Shaping a nanobody against RodA

The starting design is a nanobody that sits against helices, a strand and a loop of the rod shape-determining protein RodA from Neisseriaceae, possibly a single domain of it. All structures and outcomes here are model predictions, and none comes from an experiment.

Target sequence: MQFNDQTPLAPVAIDSYTAGEIIINQTAYTHNVQLGDNVALFAHASPHDLTLADFQAALHAGAQIILIGTGEKQQFLSPKLAAALSAHGAALECMTTAAACRTYALLASEGRRVWAWLWV

Starting nanobody: EVQLVESGGGLVQPGGSLRLSCAASGFTLNGFLYIHWVRRAPGKGEELVARILIGIGATYYADSVKGRFTISADISKNTAYLQMNSLRVEDTAVYYCARSPFGASFYPGFGGADHWGQGTLVTVSS

Predicted structure:
Amino acid sequence: MQFNDQTPLAPVAIDSYTAGEIIINQTAYTHNVQLGDNVALFAHASPHDLTLADFQAALHAGAQIILIGTGEKQQFLSPKLAAALSAHGAALECMTTAAACRTYALLASEGRRVWAWLWV
Amino acid sequence: EVQLVESGGGLVQPGGSLRLSCAASGFTLNGFLYIHWVRRAPGKGEELVARILIGIGATYYADSVKGRFTISADISKNTAYLQMNSLRVEDTAVYYCARSPFGASFYPGFGGADHWGQGTLVTVSS
């Protein structure tokens, strides 16, 4: 049996985070990032600008955890939004962006289906 | 059965320190779960003081206690702690330890606890 460790695509892997900069798959981002099947930028100024519509792709992909990194200070989102996501089978979890990066890495390493929105 | 038992409350002067303990039994503090410290002052509702996501070590503090209180957990002793420094008269309250599971969709602000301790009284007075 031959095993070659040639992987042409890496999973979304957070390499490091400091306020104002996140490094994902060795690429630096200075803007807010959404992590799903890939890395995308998003423009919401505040976590409170998120609505259920923002999560439709994650719900379609079967994400079971929606992880929000709210920047340097933890913010809480609307209980109505959390309940709506729960009705679609996704748990909403909010924390600082630094904590979210650590949580994302652990959940992904366990094979959990997590999508993240990170204010950098 | 799941139990949480708080200890370490008492009478202390303003500016003093106390360390509260929350001893867990019936489950282990080595999973993905939150431990909260919640307080209720006389004539007031409940206030989430601090919480920790076990396994990750992520913490939250209310603005009223940030910089003065520190939540921690010692998994080997199955115990969470609240170190309270620079205590003020307005910190007088019954302090409760509570548990909530990670990934549950319901928290005050983001969740609700599924188990609570009986509480420990902290009195800050001259």

Numbering runs sequentially along each chain, with no antibody scheme. The binder's Tyr34 in CDR1 and Gly103 in CDR3 hydrogen-bond to the target's strand residue Glu93. Binder residues Phe32, Ile56 and Phe102 lean on a target helix, while binder Tyr60 rests on the loop. Each variant is made from the best design so far, called the parent sequence, and compared with it.

1. What does Arg51Asn do in CDR2, where the arginine hydrogen-bonds to the backbone of target Cys94? Predicted affinity increases, and the edit is kept. Asn51 makes no lasting contact, but binder Tyr107 now meets target Ala82, and binder Phe110 meets target Pro79. The shorter side chain may give CDR3 room to settle.

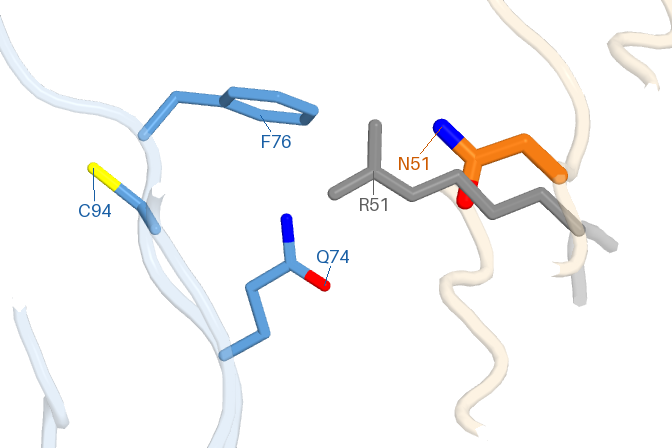
Arg51Asn near target Gln74, Phe76 and Cys94, with the old side chain gray, the new one orange and target residues blue. In every panel, a dashed line is a polar contact in that particular model; a bond that most other predictions lack is treated as absent in the text.

2. How does Ile56Gln fare, given that this CDR2 isoleucine lies against target Arg102 and hydrogen-bonds to it through its own backbone? The variant is far inferior by the score and is dropped. It cannot be placed reliably on the target. A branched hydrocarbon probably suits the nonpolar stem of that arginine better than a flexible amide does.

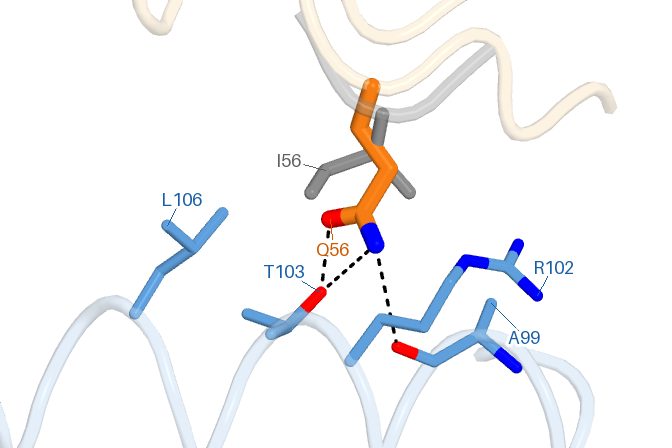
Ile56Gln beside target Ala99, Arg102, Thr103 and Leu106.

3. What follows from Tyr107Phe, which takes the hydroxyl off a CDR3 ring touching target Phe76 and Ala82? Predicted affinity decreases sharply, so tyrosine stays. No dependable binding arrangement emerges. The hydroxyl appears to matter, although the contacts of this parent sequence do not show why.

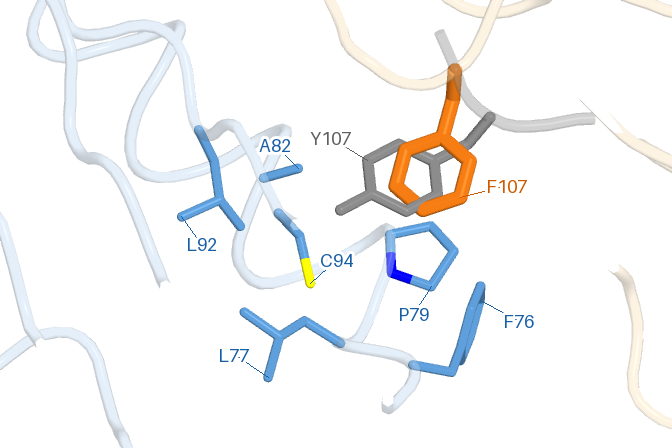
Tyr107Phe among target Phe76, Leu77, Pro79, Ala82, Leu92 and Cys94.

4. The binder's Phe102 in CDR3 nestles against target Ile65, Glu93, Thr103 and Leu107, so what comes of Phe102Asn? It is far inferior by the score and is set aside. Its position on the target is uncertain. A small polar amide probably cannot cover this largely nonpolar patch between strands and helix.

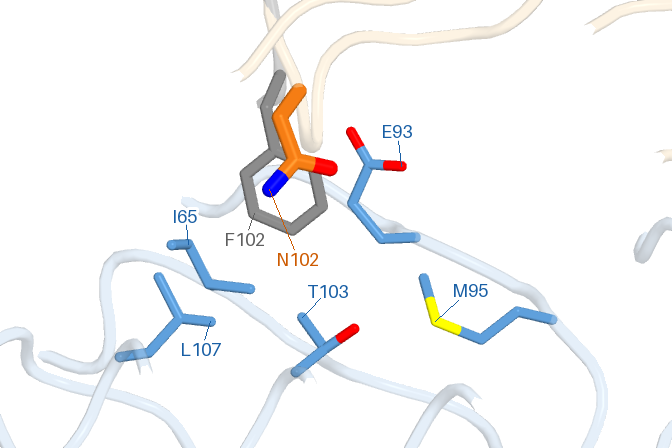
Phe102Asn laid onto the parent sequence's pose, with target Ile65, Glu93, Met95, Thr103 and Leu107.

5. What is the effect of Phe106Trp, at a CDR3 position with no persistent target contact? Predicted affinity increases, and Trp106 joins Asn51 in the parent sequence. The tryptophan has no steady partner either, so contacts do not explain the gain. The larger ring might influence the loop's shape.

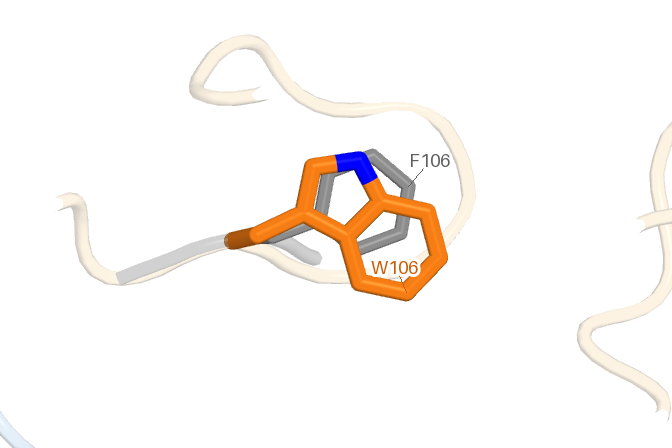
Phe106Trp, with no target residue close enough to be drawn.

6. With Trp106 in place, what happens when Asn51Arg returns arginine to CDR2, replacing an asparagine with no regular target contact? Predicted affinity decreases greatly, and asparagine is retained. Arginine again bonds to the backbone of target Cys94 and also presses on target Phe76, which loses its contact with the binder's framework Leu48. Crowding may cost more than the hydrogen bond returns.

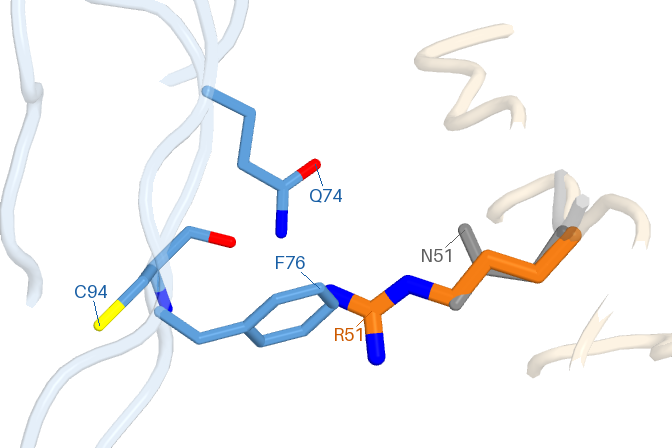
Asn51Arg with target Gln74, Phe76 and Cys94.

7. Binder Tyr107 now lies among target Phe76, Leu77, Ala82 and Leu92, so how does Tyr107Ser compare? The variant is far inferior by the score and is discarded. Serine holds no target residue steadily, and binder Ser105 loses its hydrogen bond to the backbone of target Leu92. A like-charge pairing of binder Lys66 and target Lys73 also disappears, but any relief seems too small to offset the missing ring.

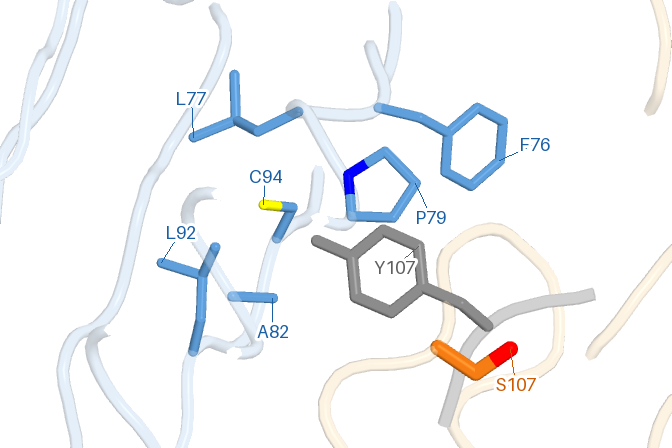
Tyr107Ser among target Phe76, Leu77, Pro79, Ala82, Leu92 and Cys94.

8. What about Tyr107Val, which offers those same four nonpolar target residues a small hydrophobic side chain? Predicted affinity decreases steeply, leaving the parent sequence as it is. Valine makes no sustained contact, probably because it is too short to reach into the pocket.

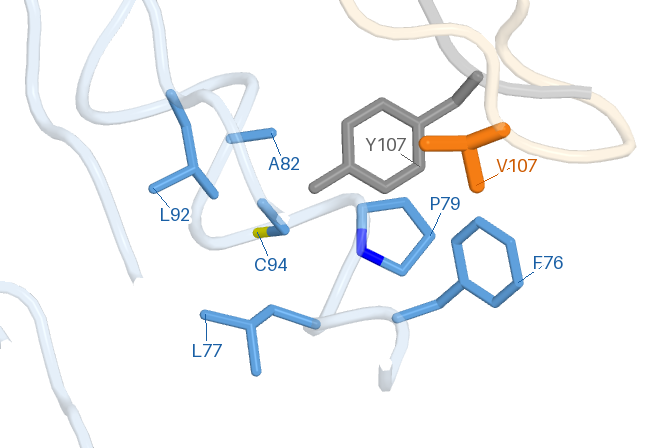
Tyr107Val with target Phe76, Leu77, Pro79, Ala82, Leu92 and Cys94.

9. How does CDR3 respond to Gly103Pro, where the glycine backbone hydrogen-bonds to target Glu93? By the score the variant is far inferior, and glycine stays. No trustworthy bound structure results. Proline lacks a backbone amide hydrogen and restricts the chain's angles, and either feature could disrupt that bond.

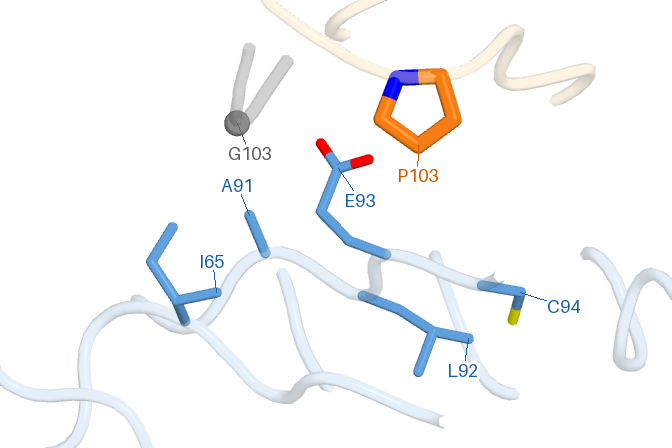
Gly103Pro laid onto the parent sequence's pose, with target Ile65, Ala91, Leu92, Glu93 and Cys94.

10. What if Phe102Tyr adds a hydroxyl to the binder ring that touches target Ile65, Glu93, Thr103 and Leu107? Predicted affinity decreases by a wide margin, and the edit is rejected. The binder's placement becomes unreliable. The site may have no room for the hydroxyl, or may bury it without a suitable partner.

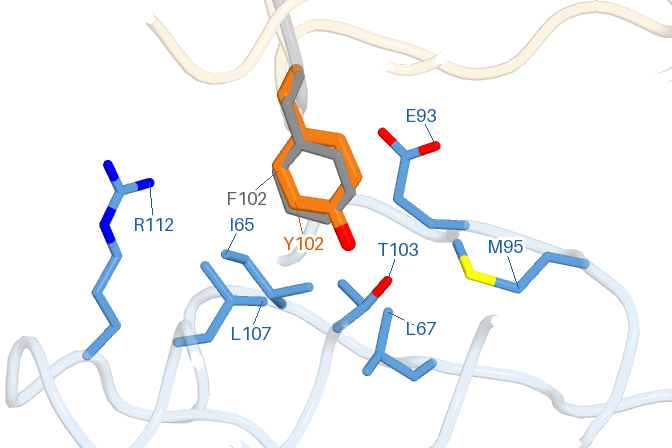
Phe102Tyr beside target Ile65, Leu67, Glu93, Met95, Thr103, Leu107 and Arg112.

11. Where does Ser105Phe lead, replacing a CDR3 serine that hydrogen-bonds to the backbone of target Leu92? It is inferior by the score, so serine remains. The new ring lies on target Pro79 and Ala82. That packing apparently does not repay the lost bond or the cost of fitting in more bulk.

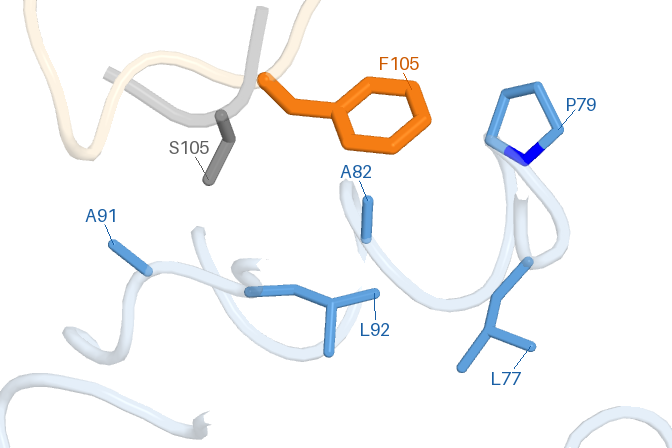
Ser105Phe near target Leu77, Pro79, Ala82, Ala91 and Leu92.

12. What does Phe110Tyr bring to a CDR3 position that has no steady target contact in the current parent sequence? Predicted affinity is essentially unchanged, and the edit is not carried forward. Tyrosine reaches target Pro79, but this contact seems to add little.

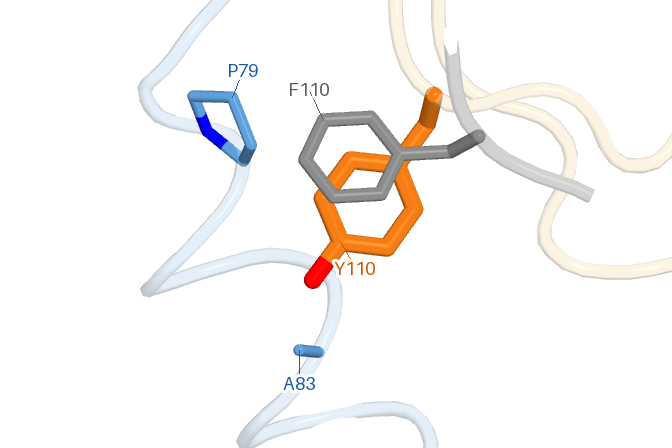
Phe110Tyr beside target Pro79 and Ala83.

13. How does Tyr107Ile perform, putting a side chain longer than valine where tyrosine meets target Phe76, Leu77, Ala82 and Leu92? It is far inferior by the score and is not kept. Isoleucine finds no lasting contact, and the bond from binder Ser105 to target Leu92 is lost. Hydrophobic character alone appears insufficient here.

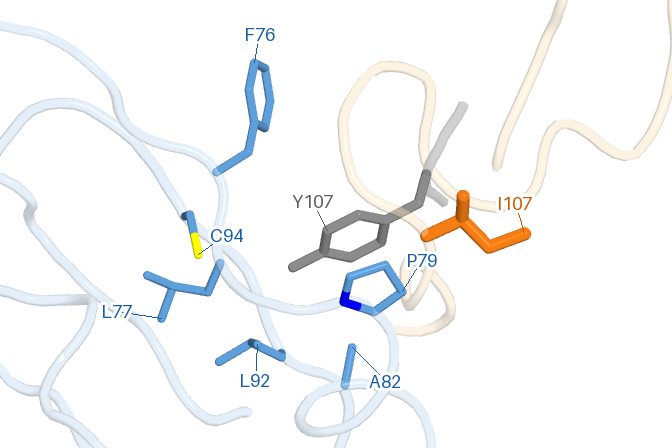
Tyr107Ile among target Phe76, Leu77, Pro79, Ala82, Leu92 and Cys94.

14. In CDR1, Tyr34 both touches and hydrogen-bonds to target Glu93, so what results from Tyr34Phe? Predicted affinity decreases sharply, and tyrosine is retained. The ring still touches the glutamate, but the bond is gone, as is the like-charge approach of binder Lys66 to target Lys73. The hydroxyl probably satisfies a carboxylate that the binder partly shields from water.

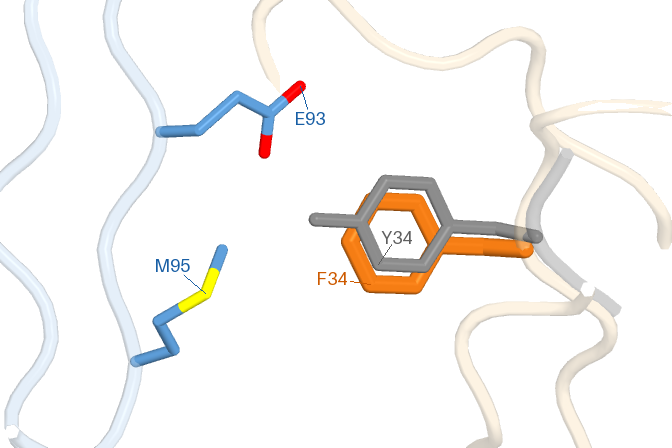
Tyr34Phe with target Glu93 and Met95.

15. What happens when Phe102Arg places a positive charge where the binder's ring meets target Ile65, Glu93, Thr103 and Leu107? The variant is far inferior by the score and is dropped. No convincing complex is predicted. Although a salt bridge to the glutamate is conceivable, the nonpolar surroundings likely disfavor a charged group.

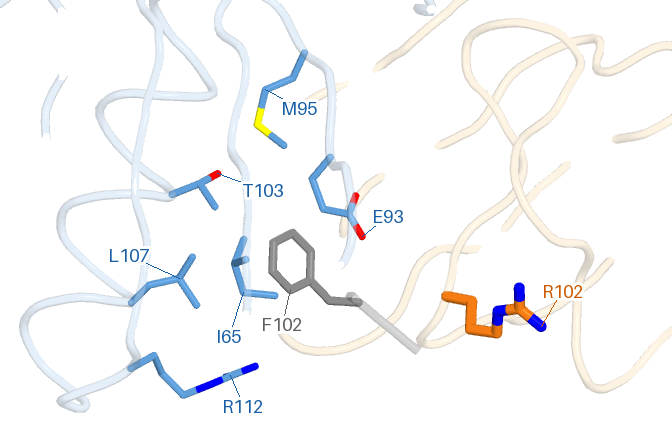
Phe102Arg laid onto the parent sequence's pose, with target Ile65, Glu93, Met95, Thr103, Leu107 and Arg112.

16. And what of Phe102Leu, which trades the ring on that same patch for an aliphatic side chain? The two are about level by the score, and phenylalanine stays. Leucine keeps target Glu93, Thr103 and Leu107 but misses Ile65. Binder Phe32 gains contact with target Glu110, and binder Tyr107 with target Cys94. Binder Asp63 loses its salt bridge to target Lys73, and binder Ser105 its bond to target Leu92. Nonpolar bulk seems to matter more here than aromaticity.

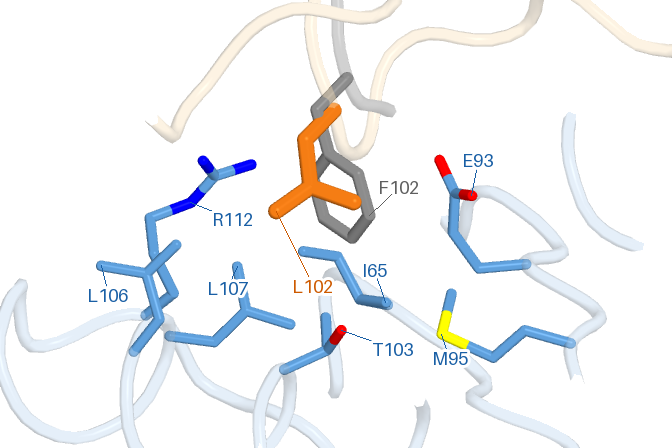
Phe102Leu beside target Ile65, Glu93, Met95, Thr103, Leu106, Leu107 and Arg112.

17. How does Tyr107Leu fare in the pocket where tyrosine touches target Phe76, Leu77, Ala82 and Leu92? Predicted affinity decreases greatly, so the parent sequence stands. The variant has no well-defined bound position. Together with the other replacements here, this suggests that the pocket needs both the ring and its hydroxyl.

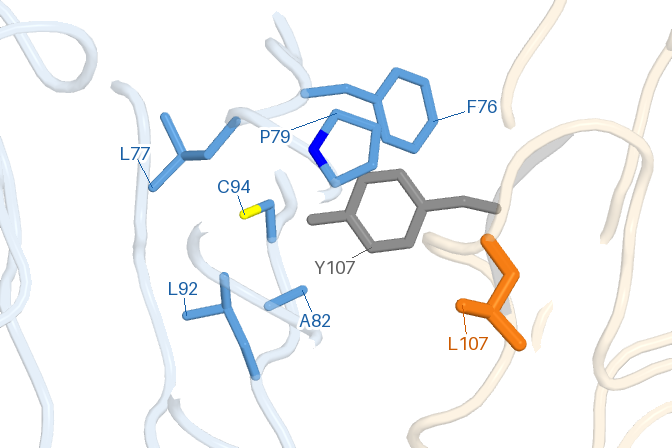
Tyr107Leu with target Phe76, Leu77, Pro79, Ala82, Leu92 and Cys94.

18. What comes of Phe110Leu, which swaps a CDR3 ring lacking steady target contact for a smaller hydrophobic side chain? The variant is superior by the score and becomes the parent sequence. Leucine settles on target Pro79, Ala82 and Ala83, while binder Tyr107 gains contact with target Cys94 and a hydrogen bond to the backbone of target Leu77. The links from binder Asp63 to target Lys73 and from binder Ser105 to target Leu92 are lost. Leucine probably fits these small helix residues better than either aromatic ring does.

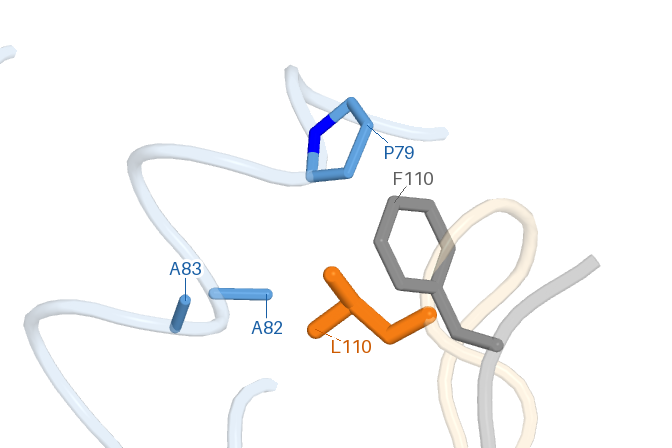
Phe110Leu beside target Pro79, Ala82 and Ala83.

The best design overall carries Arg51Asn, Phe106Trp and Phe110Leu. It is far superior to the start by the score, and its interface is predicted with moderate confidence.

Final nanobody: EVQLVESGGGLVQPGGSLRLSCAASGFTLNGFLYIHWVRRAPGKGEELVANILIGIGATYYADSVKGRFTISADISKNTAYLQMNSLRVEDTAVYYCARSPFGASWYPGLGGADHWGQGTLVTVSS

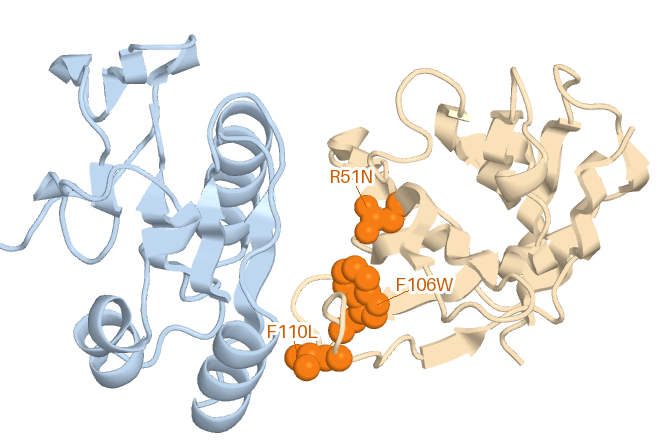
The whole final complex, with the target pale blue, the binder pale orange and the side chains that differ from the start as orange spheres.

The predictions favor a binder anchored through CDR3. They call for tyrosine at binder position 107, in the pocket around target Phe76 and Leu92, and leucine at binder position 110, against target Pro79, Ala82 and Ala83. Binder position 102 takes phenylalanine or leucine against target Thr103 and Leu107. Target Glu93 is best met by the hydroxyl of binder Tyr34 and the backbone of binder Gly103, and target Arg102 by binder Ile56. Asparagine at binder position 51 and tryptophan at 106 are also favored, though neither makes steady contact.

On the binder, the predictions argue against arginine at 51, glutamine at 56, polar or charged groups at 102, proline at 103 and phenylalanine at 105. They also disfavor losing the hydroxyl at 34 and every replacement tried for Tyr107.